# Mutating a nanobody against a bacteriophage protein

The target, a bacteriophage protein or a domain of one: MERDELADDRMAFMAGEVGCVVFELIYNGIEINKDNIVGFLEGKRKAVGNVIHKGVLRDAAEMVRKGK

The starting nanobody: QVQLQESGGGLVQAGGSLRLSCAASGRTLSDYDVAWFRQTPGKEREFVAAISWDGDVTLYADSVKGRLTISRGNAKNTVSLQMNVLKPDDTAVYYCAASETFTLMSMPYWGQGTQVTVSS

Co-folded model of the target and the binder:
């Protein structure tokens, strides 16, 4: 398996998690902004047990935090 | 399995305040993410506010942001909803709900509800 395929899979996982958070925010009438997306990702990160999943959520939150 | 009980509801005039509380029987809420929802007759239950188990993350519905505050007590055994500048549209049955997975779409544990009535 090429290293590029693993990086693509991780980016897709990160994007999927952000997408799920956006659905949670929209469904519940919560404003879509960086603080709310990061907050939800961090809340989920603290609740999941899998180390890879925790890392994906941490990295997704950081990517959103760095955005403009 | 956790059993939840809300308290603090009542009748208040518009512009007034109430403080709701959520507690678990036989267990502490310190292991659970907690959210408040509300429902009026004939409408879907709607999200109000949520707090993570450690208290670090809070989320609010746009309709209540700046007026309502969710918090945990010192030992994280209870969760409160401070409700200020209440409007008639805030009239509803308020439910607390708990989860171990930090999700709002499928909360597994629910209280019985407490009525809040805001008169103009």
């Amino acid at each position: 398996m090429e290293r590029d395929e693993l990086a693509d899979d991780r980016m897709a996982f990160m994007a999927g998690e952000v997408g799920c958070v956006v659905f949670e925010l929209i469904y519940n009438g919560i404003e879509i902004n960086k603080d709310n997306i990061v907050g939800f990702l961090e809340g989920k990160r603290k609740a999941v047990g899998n180390v890879i999943h925790k890392g994906v959520l941490r990295d997704a939150a950081e990517m959103v935090r760095k955005g403009k | 399995q956790v059993q939840l009980q809300e308290s603090g509801g009542g009748l208040v005039q518009a512009g007034g305040s109430l403080r709701l509380s959520c507690a678990a029987s036989g267990r502490t809420l310190s292991d659970y993410d907690v959210a408040w929802f509300r429902q009026t007759p004939g409408k879907e239950r709607e999200f109000v506010a949520a707090i993570s188990w450690d208290g670090d993350v809070t989320l609010y519905a746009d309709s209540v942001k700046g007026r309502l505050t969710i918090s945990r007590g010192n030992a994280k055994n209870t969760v409160s909803l401070q409700m200020n500048v209440l409007k008639p549209d805030d009239t509803a049955v308020y439910y607390c709900a708990a989860s171990e997975t930090f999700t709002l779409m499928s909360m597994p544990y629910w209280g019985q509800g407490t009525q809040v009535t805001v008169s103009s």

Every structure and effect described here is a model's prediction, plausible but untested by experiment. Residues are numbered sequentially along each chain, not by an antibody scheme.

The site is mostly helical. One stretch of the target presents Glu24, Tyr27 and Asn28, a loop carries Gly29, Ile30 and Glu31, and a further helix presents Asn36, Gly39, Phe40, Gly43, Lys44, Lys46 and Ala47.

The binder's CDR3 reaches both helical stretches through residues 102 to 105. In CDR2, Asp54 and Asp56 pair with target Lys46, while Val57 and Leu59 rest on the same helix. Framework residues Phe47 and Asp62 meet the target's loop.

Each variant is built on the current lead, initially the starting nanobody. Its mutations carry forward only if it takes over that role.

## 1. Val57Glu + Glu100Pro + Leu104Tyr

When introduced into this binder, Val57Glu + Glu100Pro + Leu104Tyr is predicted to impair binding severely. The model finds no reliable placement on the target. Val57 lay against target Gly39, and Leu104 against target Asn28 and Phe40. Added polarity at either spot could be costly, as could proline's constraint on CDR3.

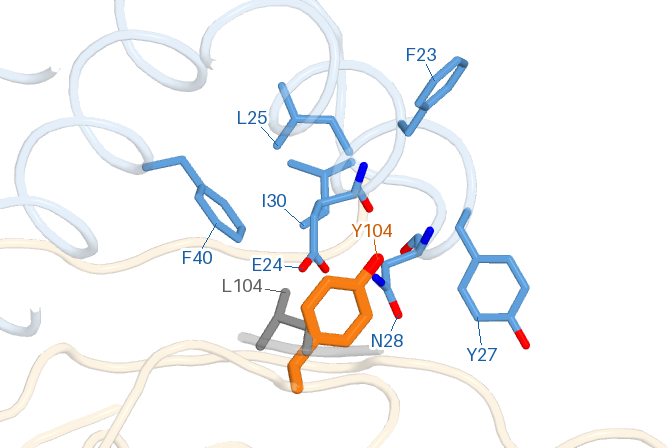
Leu104Tyr, laid onto the earlier pose near target Glu24, Asn28 and Phe40, with the old side chain gray, the new one orange and target residues blue. In every panel, a dashed line is a polar contact in that particular model; the text counts only contacts that most of the models share.

## 2. Glu100Leu + Phe102Asp

If Glu100Leu + Phe102Asp is introduced, binding is expected to weaken sharply. No convincing complex emerges. Glu100 only grazed target Ala47, whereas Phe102 covered target Phe40, Gly43 and Lys44. Replacing that ring with a small, charged group is the likelier problem.

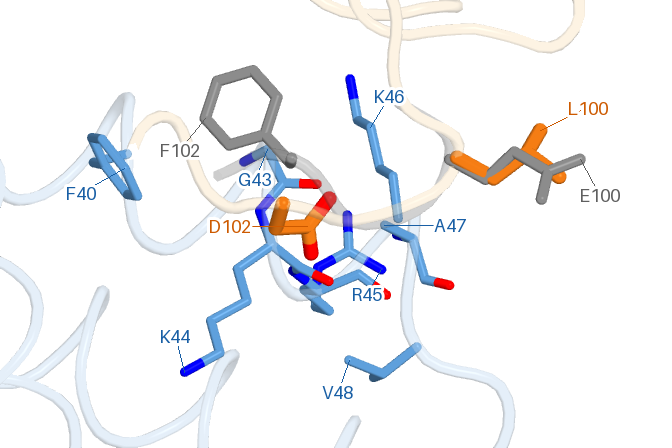
Phe102Asp and Glu100Leu, laid onto the earlier pose near target Phe40, Gly43, Lys44 and Ala47.

## 3. Leu59Met + Leu104Phe

For the Leu59Met + Leu104Phe variant, predicted binding strength persists about unchanged, and the current lead stays. Met59 keeps leucine's contacts with target Asn36 and Phe40 and adds Gly39. Phe104 retains the backbone hydrogen bond to target Glu24 and the contact with Phe40, while exchanging Asn28 for Ile30. Both replacements remain hydrophobic, which seems to suit this patch.

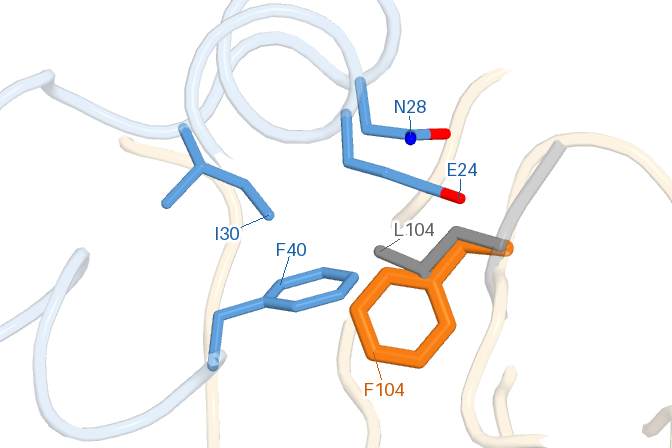
Leu104Phe beside target Glu24, Asn28, Ile30 and Phe40.

## 4. Phe102Leu + Thr103Asn

The binder bearing Phe102Leu + Thr103Asn is predicted to stick far less well than the current lead. Its position on the target becomes uncertain. Leucine lacks the flat face that Phe102 laid over target Gly43, and asparagine may not reproduce Thr103's hydrogen bond to target Glu24.

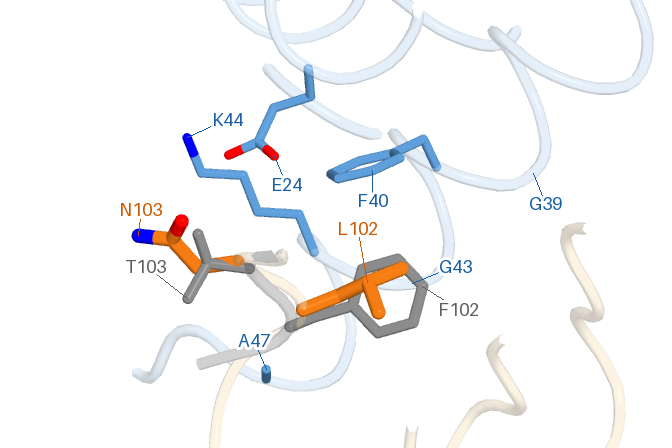
Phe102Leu and Thr103Asn with target Glu24, Phe40, Gly43 and Lys44.

## 5. Asp54Ser + Thr103Asn

Introducing Asp54Ser + Thr103Asn impairs predicted binding. Neutral Ser54 loses the salt bridge to target Lys46, and Asn103 loses the hydrogen bond to target Glu24. Elsewhere, Leu59 gains contact with target Ile30 while Phe102 leaves target Lys44. The complex survives with Asn103, which points toward Phe102Leu as the greater problem in variant 4.

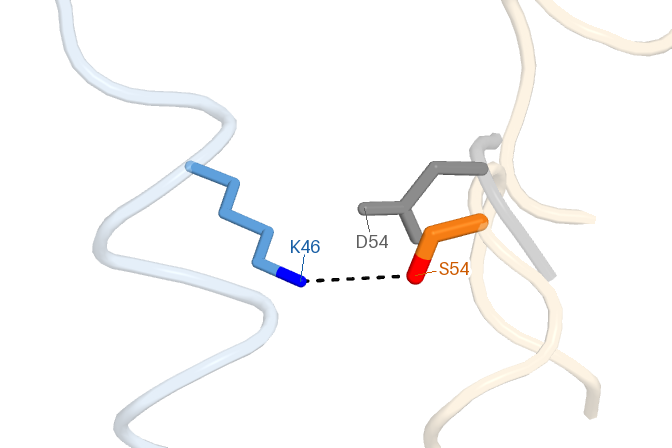
Asp54Ser beside target Lys46.

## 6. Leu59Phe + Phe102Ile + Leu104Ile

With Leu59Phe + Phe102Ile + Leu104Ile, binding is expected to weaken greatly. The model cannot settle on a bound arrangement. All three original side chains touched target Phe40, and all three replacements are hydrophobic, so shape probably matters here as well as greasiness.

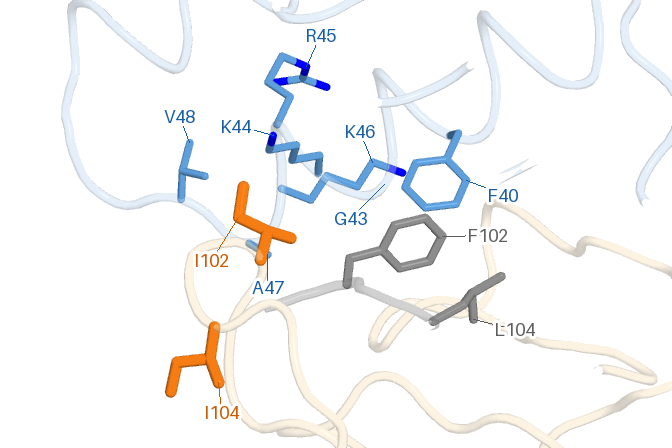
Leu104Ile and Phe102Ile, laid onto the earlier pose near target Phe40, Gly43 and Lys44.

## 7. Leu59Arg + Thr103Arg

For Leu59Arg + Thr103Arg, computed binding strength shrinks drastically. No dependable complex forms. Arginine at 103 might in principle pair with target Glu24, but at 59 it puts a long, charged side chain where leucine nestled against target Asn36 and Phe40. Either change could be responsible.

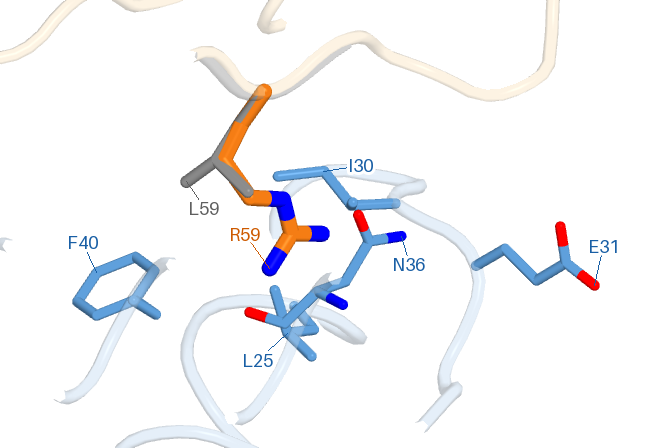
Leu59Arg, laid onto the earlier pose near target Ile30, Asn36 and Phe40.

## 8. Asp56Tyr + Thr103His

The binder bearing Asp56Tyr + Thr103His is predicted to hold the target less well than the current lead. His103 still hydrogen-bonds to target Glu24, but Tyr56 merely brushes target Lys46, where aspartate made a salt bridge. Losing that charge pair is the more plausible cause.

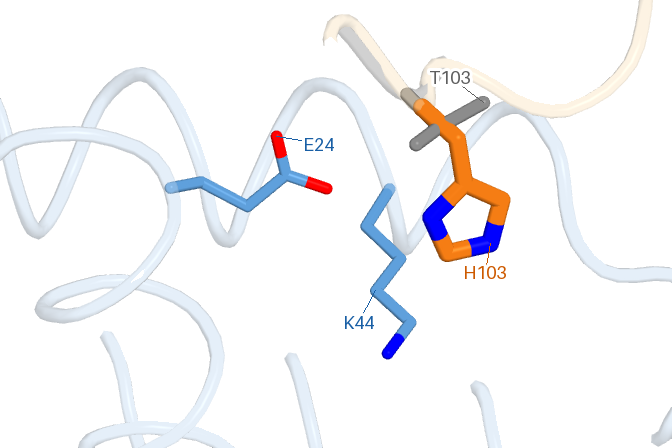
Thr103His beside target Glu24 and Lys44.

## 9. Thr103Ser + Leu104Phe

In this binder, Thr103Ser + Leu104Phe is predicted to improve binding, and the variant becomes the current lead. Ser103 preserves the hydrogen bond to target Glu24. Phe104 keeps its backbone bond to that residue and lies against target Phe40, though leucine's packing against Asn28 is gone. Phe104 brought no net gain alongside Met59, so the benefit may depend on its smaller neighbor.

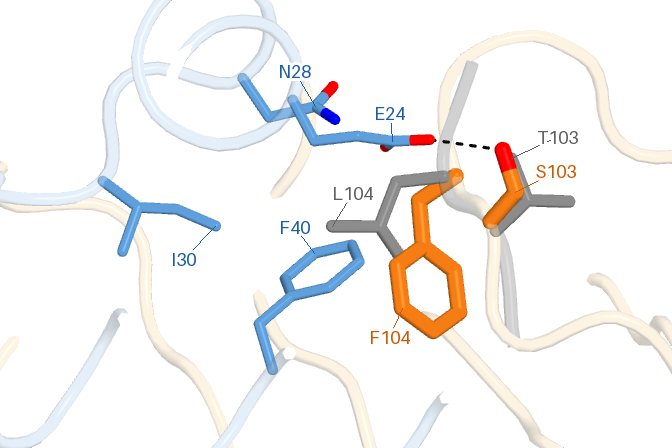
Leu104Phe and Thr103Ser with target Glu24, Asn28, Ile30 and Phe40.

## 10. Thr101Glu + Met105Ile

If Thr101Glu + Met105Ile is introduced, binding is expected to improve, making this the current lead. Thr101 only skimmed target Ala47, and Glu101 has no lasting partner on the target. Ile105 sits against target Glu24 and Tyr27, as methionine did. These contacts do not explain the gain.

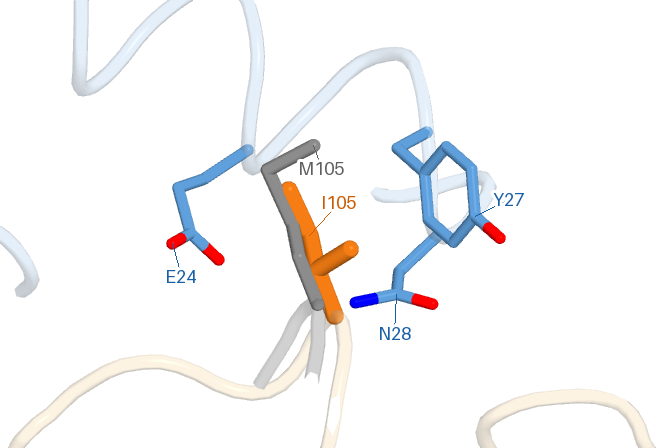
Met105Ile beside target Glu24, Tyr27 and Asn28.

## 11. Asp33Ser + Asp54Asn

For the Asp33Ser + Asp54Asn variant, predicted binding strength falls. In CDR1, Ser33 gives up a marginal contact with target Ala47. Asn54 resembles aspartate but lacks its charge, and the salt bridge to target Lys46 disappears. The binder's Trp53 also swaps a hydrogen bond to that lysine's backbone for packing against the residue. As in variant 5, the lost charge is a likely contributor.

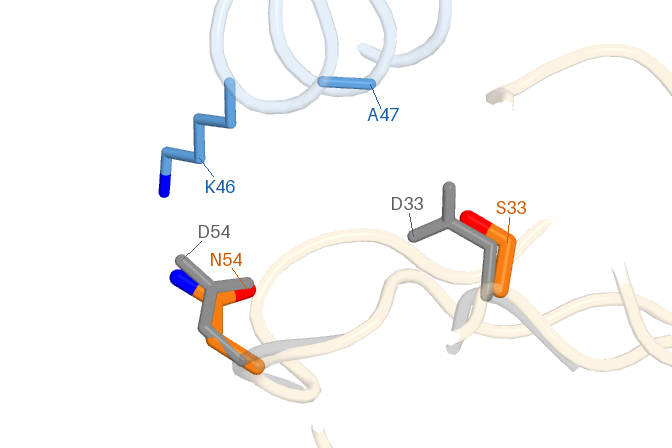
Asp54Asn and Asp33Ser with target Lys46 and Ala47.

## 12. Asp56Thr + Leu59Ile + Phe104Lys

The binder bearing Asp56Thr + Leu59Ile + Phe104Lys is expected to stick much less well than the current lead. It has no credible docked position. Thr56 cannot form the salt bridge to target Lys46, Ile59 reshapes a contact with target Phe40, and Lys104 brings charge to that same ring. Their effects cannot be separated.

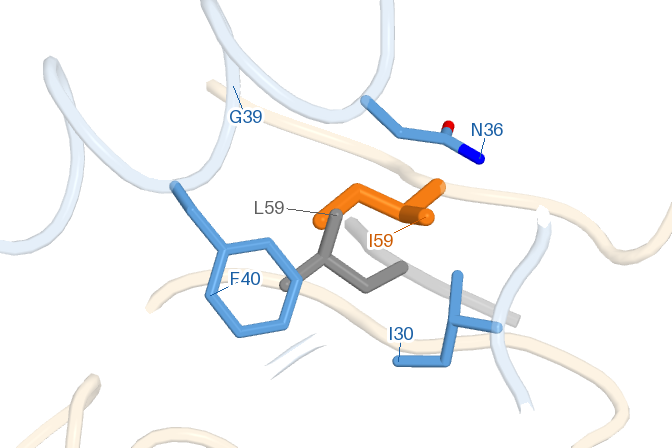
Leu59Ile with target Ile30, Asn36, Gly39 and Phe40.

## 13. Phe102Leu + Ile105Val

Introducing Phe102Leu + Ile105Val severely impairs predicted binding. The model cannot place the binder with confidence. Valine offers target Glu24 and Tyr27 less surface than isoleucine did. However, Phe102Leu also featured in variant 4, strengthening the suspicion that leucine fits poorly over target Phe40, Gly43 and Lys44.

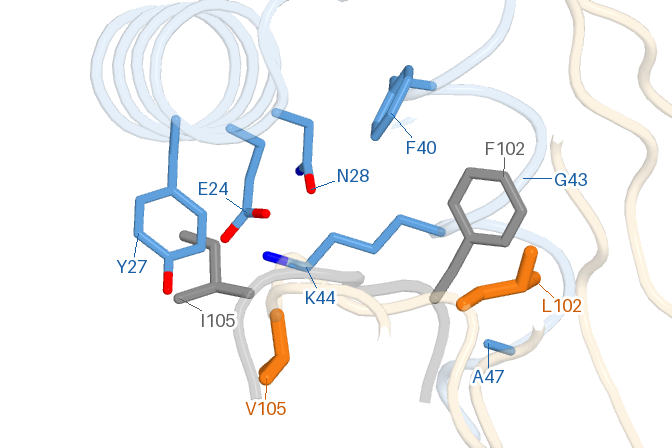
Phe102Leu and Ile105Val with target Glu24, Tyr27, Phe40, Gly43 and Lys44.

## 14. Asp33Ala + Phe102Met

With Asp33Ala + Phe102Met, binding is predicted to weaken. Ala33 loses the faint contact with target Ala47, and Trp53 gains packing against target Lys46. Met102 reaches target Phe40, Gly43 and Lys44, just as phenylalanine did. Its flexible chain may follow the helix better than leucine or isoleucine while falling short of a ring, though Ala33 could also contribute to the loss.

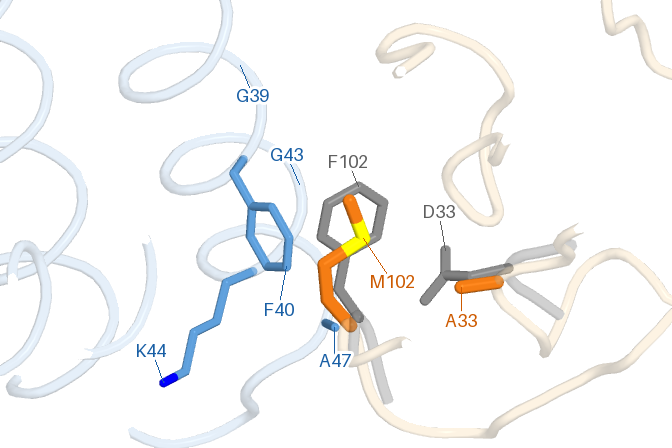
Phe102Met and Asp33Ala with target Phe40, Gly43, Lys44 and Ala47.

## 15. Asp33Asn + Trp53Ala + Ser103Gly

For Asp33Asn + Trp53Ala + Ser103Gly, computed binding strength grows, and this variant becomes the current lead. The binder's Asn33 still grazes target Ala47. Ala53 loses tryptophan's hydrogen bond to the backbone of target Lys46, and Gly103 trades serine's hydrogen bond for light contact with target Glu24 and Phe40. Both bonds are evidently dispensable in this combination. Glycine may let CDR3 settle more comfortably, but the contacts do not account for the improvement.

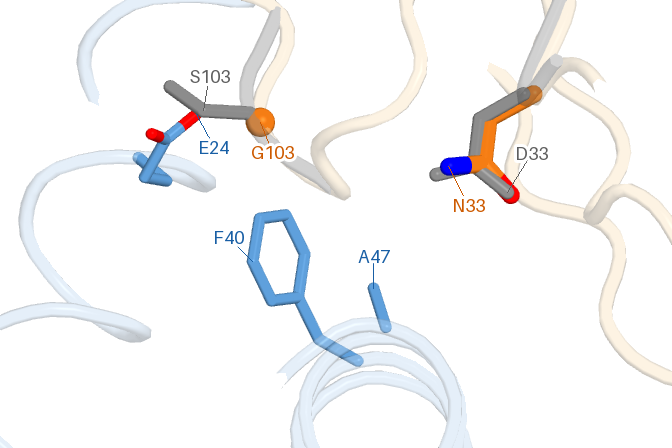
Ser103Gly and Asp33Asn with target Glu24, Phe40 and Ala47.

## 16. Asp56Tyr + Phe104Thr

The binder bearing Asp56Tyr + Phe104Thr is predicted to hold the target far more weakly than the current lead. No well-defined complex remains. Tyr56 removes a salt bridge to target Lys46, yet variant 8 stayed docked with it. That suggests additional harm from small, polar Thr104, which would cover little of target Phe40.

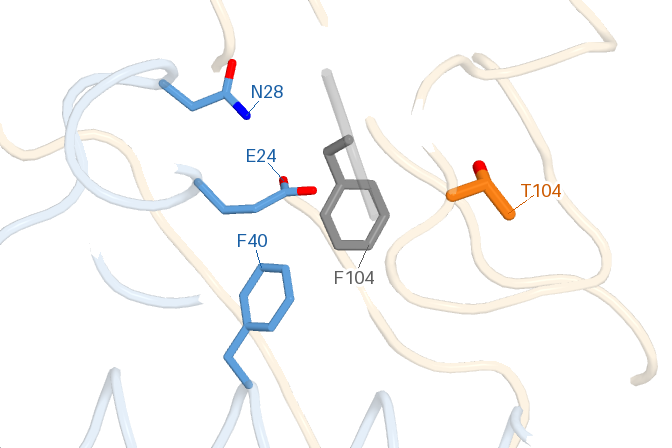
Phe104Thr, laid onto the earlier pose near target Glu24, Asn28 and Phe40.

## 17. Asp56Gly + Phe104His

In this binder, Asp56Gly + Phe104His is expected to impair binding greatly. The bound arrangement is unresolved. Glycine leaves no side chain to pair with target Lys46, and histidine offers target Phe40 a smaller, more polar ring. Both changes could matter.

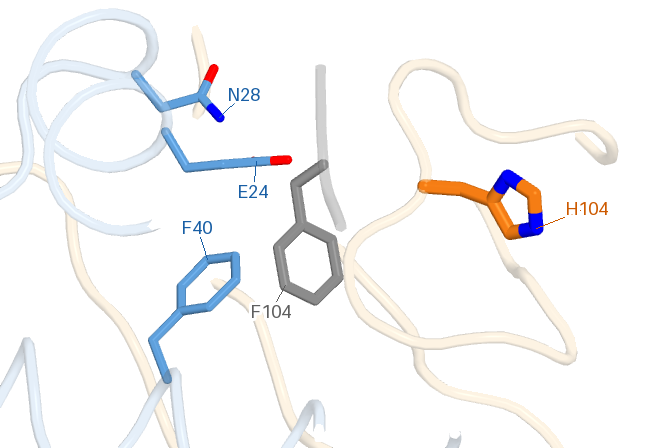
Phe104His, laid onto the earlier pose near target Glu24, Asn28 and Phe40.

## 18. Leu59Ile + Glu100Asp + Phe104Met

If Leu59Ile + Glu100Asp + Phe104Met is introduced, predicted binding weakens sharply. The model yields no trustworthy complex. Ile59 and Met104 both alter the packing around target Phe40. Glu100 hardly reached target Ala47, but shortening it might disturb CDR3. Even these conservative changes seem poorly tolerated together.

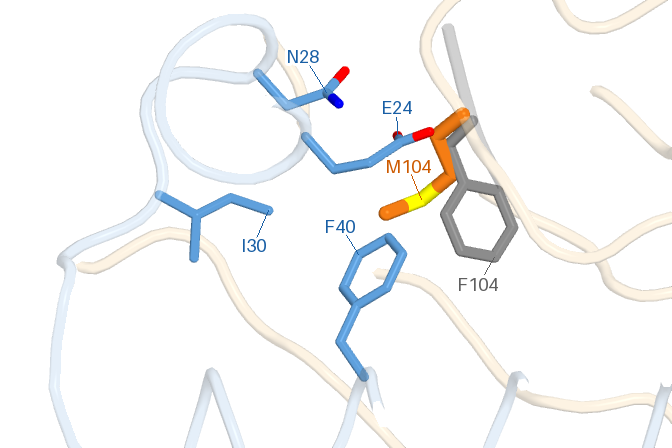
Phe104Met with target Glu24, Asn28, Ile30 and Phe40.

## The resulting design

Variant 15 is the best design overall: QVQLQESGGGLVQAGGSLRLSCAASGRTLSDYNVAWFRQTPGKEREFVAAISADGDVTLYADSVKGRLTISRGNAKNTVSLQMNVLKPDDTAVYYCAASEEFGFISMPYWGQGTQVTVSS

Relative to the start, it carries Asp33Asn + Trp53Ala + Thr101Glu + Thr103Gly + Leu104Phe + Met105Ile. It is predicted to bind far better, with a confidently modelled interface.

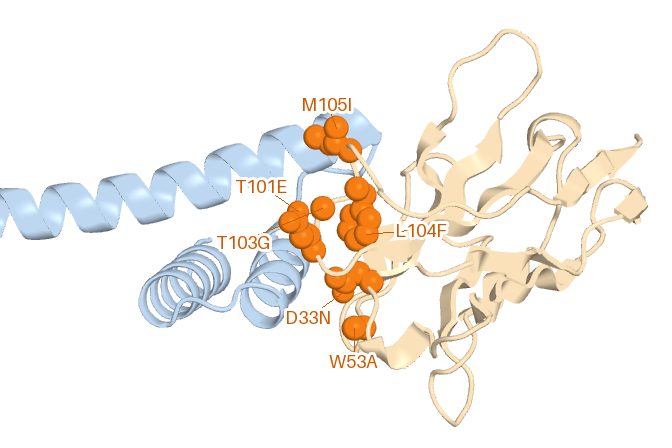
The final complex, with the target pale blue, the binder pale orange and side chains that differ from the start as orange spheres.

## What this target wants from a binder

The predictions favor well-fitted hydrophobic side chains around target Phe40: Leu59, Phe102 and Phe104. Phe102 also covers target Gly43 and Lys44, and every variant replacing it fares worse. Leucine is workable at 104, and Met59 is tolerated alongside Phe104. Charged, polar or beta-branched replacements at these three positions appear only in much poorer variants, though always with other mutations.

The predictions also favor keeping Asp54 and Asp56 opposite target Lys46, since every variant removing either charge loses ground. At target Glu24, the backbone hydrogen bond from position 104 persists, while position 103 does well with serine or glycine and need not form a side-chain bond. Hydrophobic Ile105 rests against target Glu24 and Tyr27.

Supporting contacts, all from unchanged residues, come from Val57 on target Gly39, Phe47 on target Asn28 and Ile30, and Asp62's backbone bond to target Gly29. Asp62 lies near the like-charged target Glu31, with which the binder's Lys65 forms a salt bridge in the final model.

Above all, the predictions favor designs that avoid disturbing the packing around target Phe40 or neutralizing the partners of target Lys46.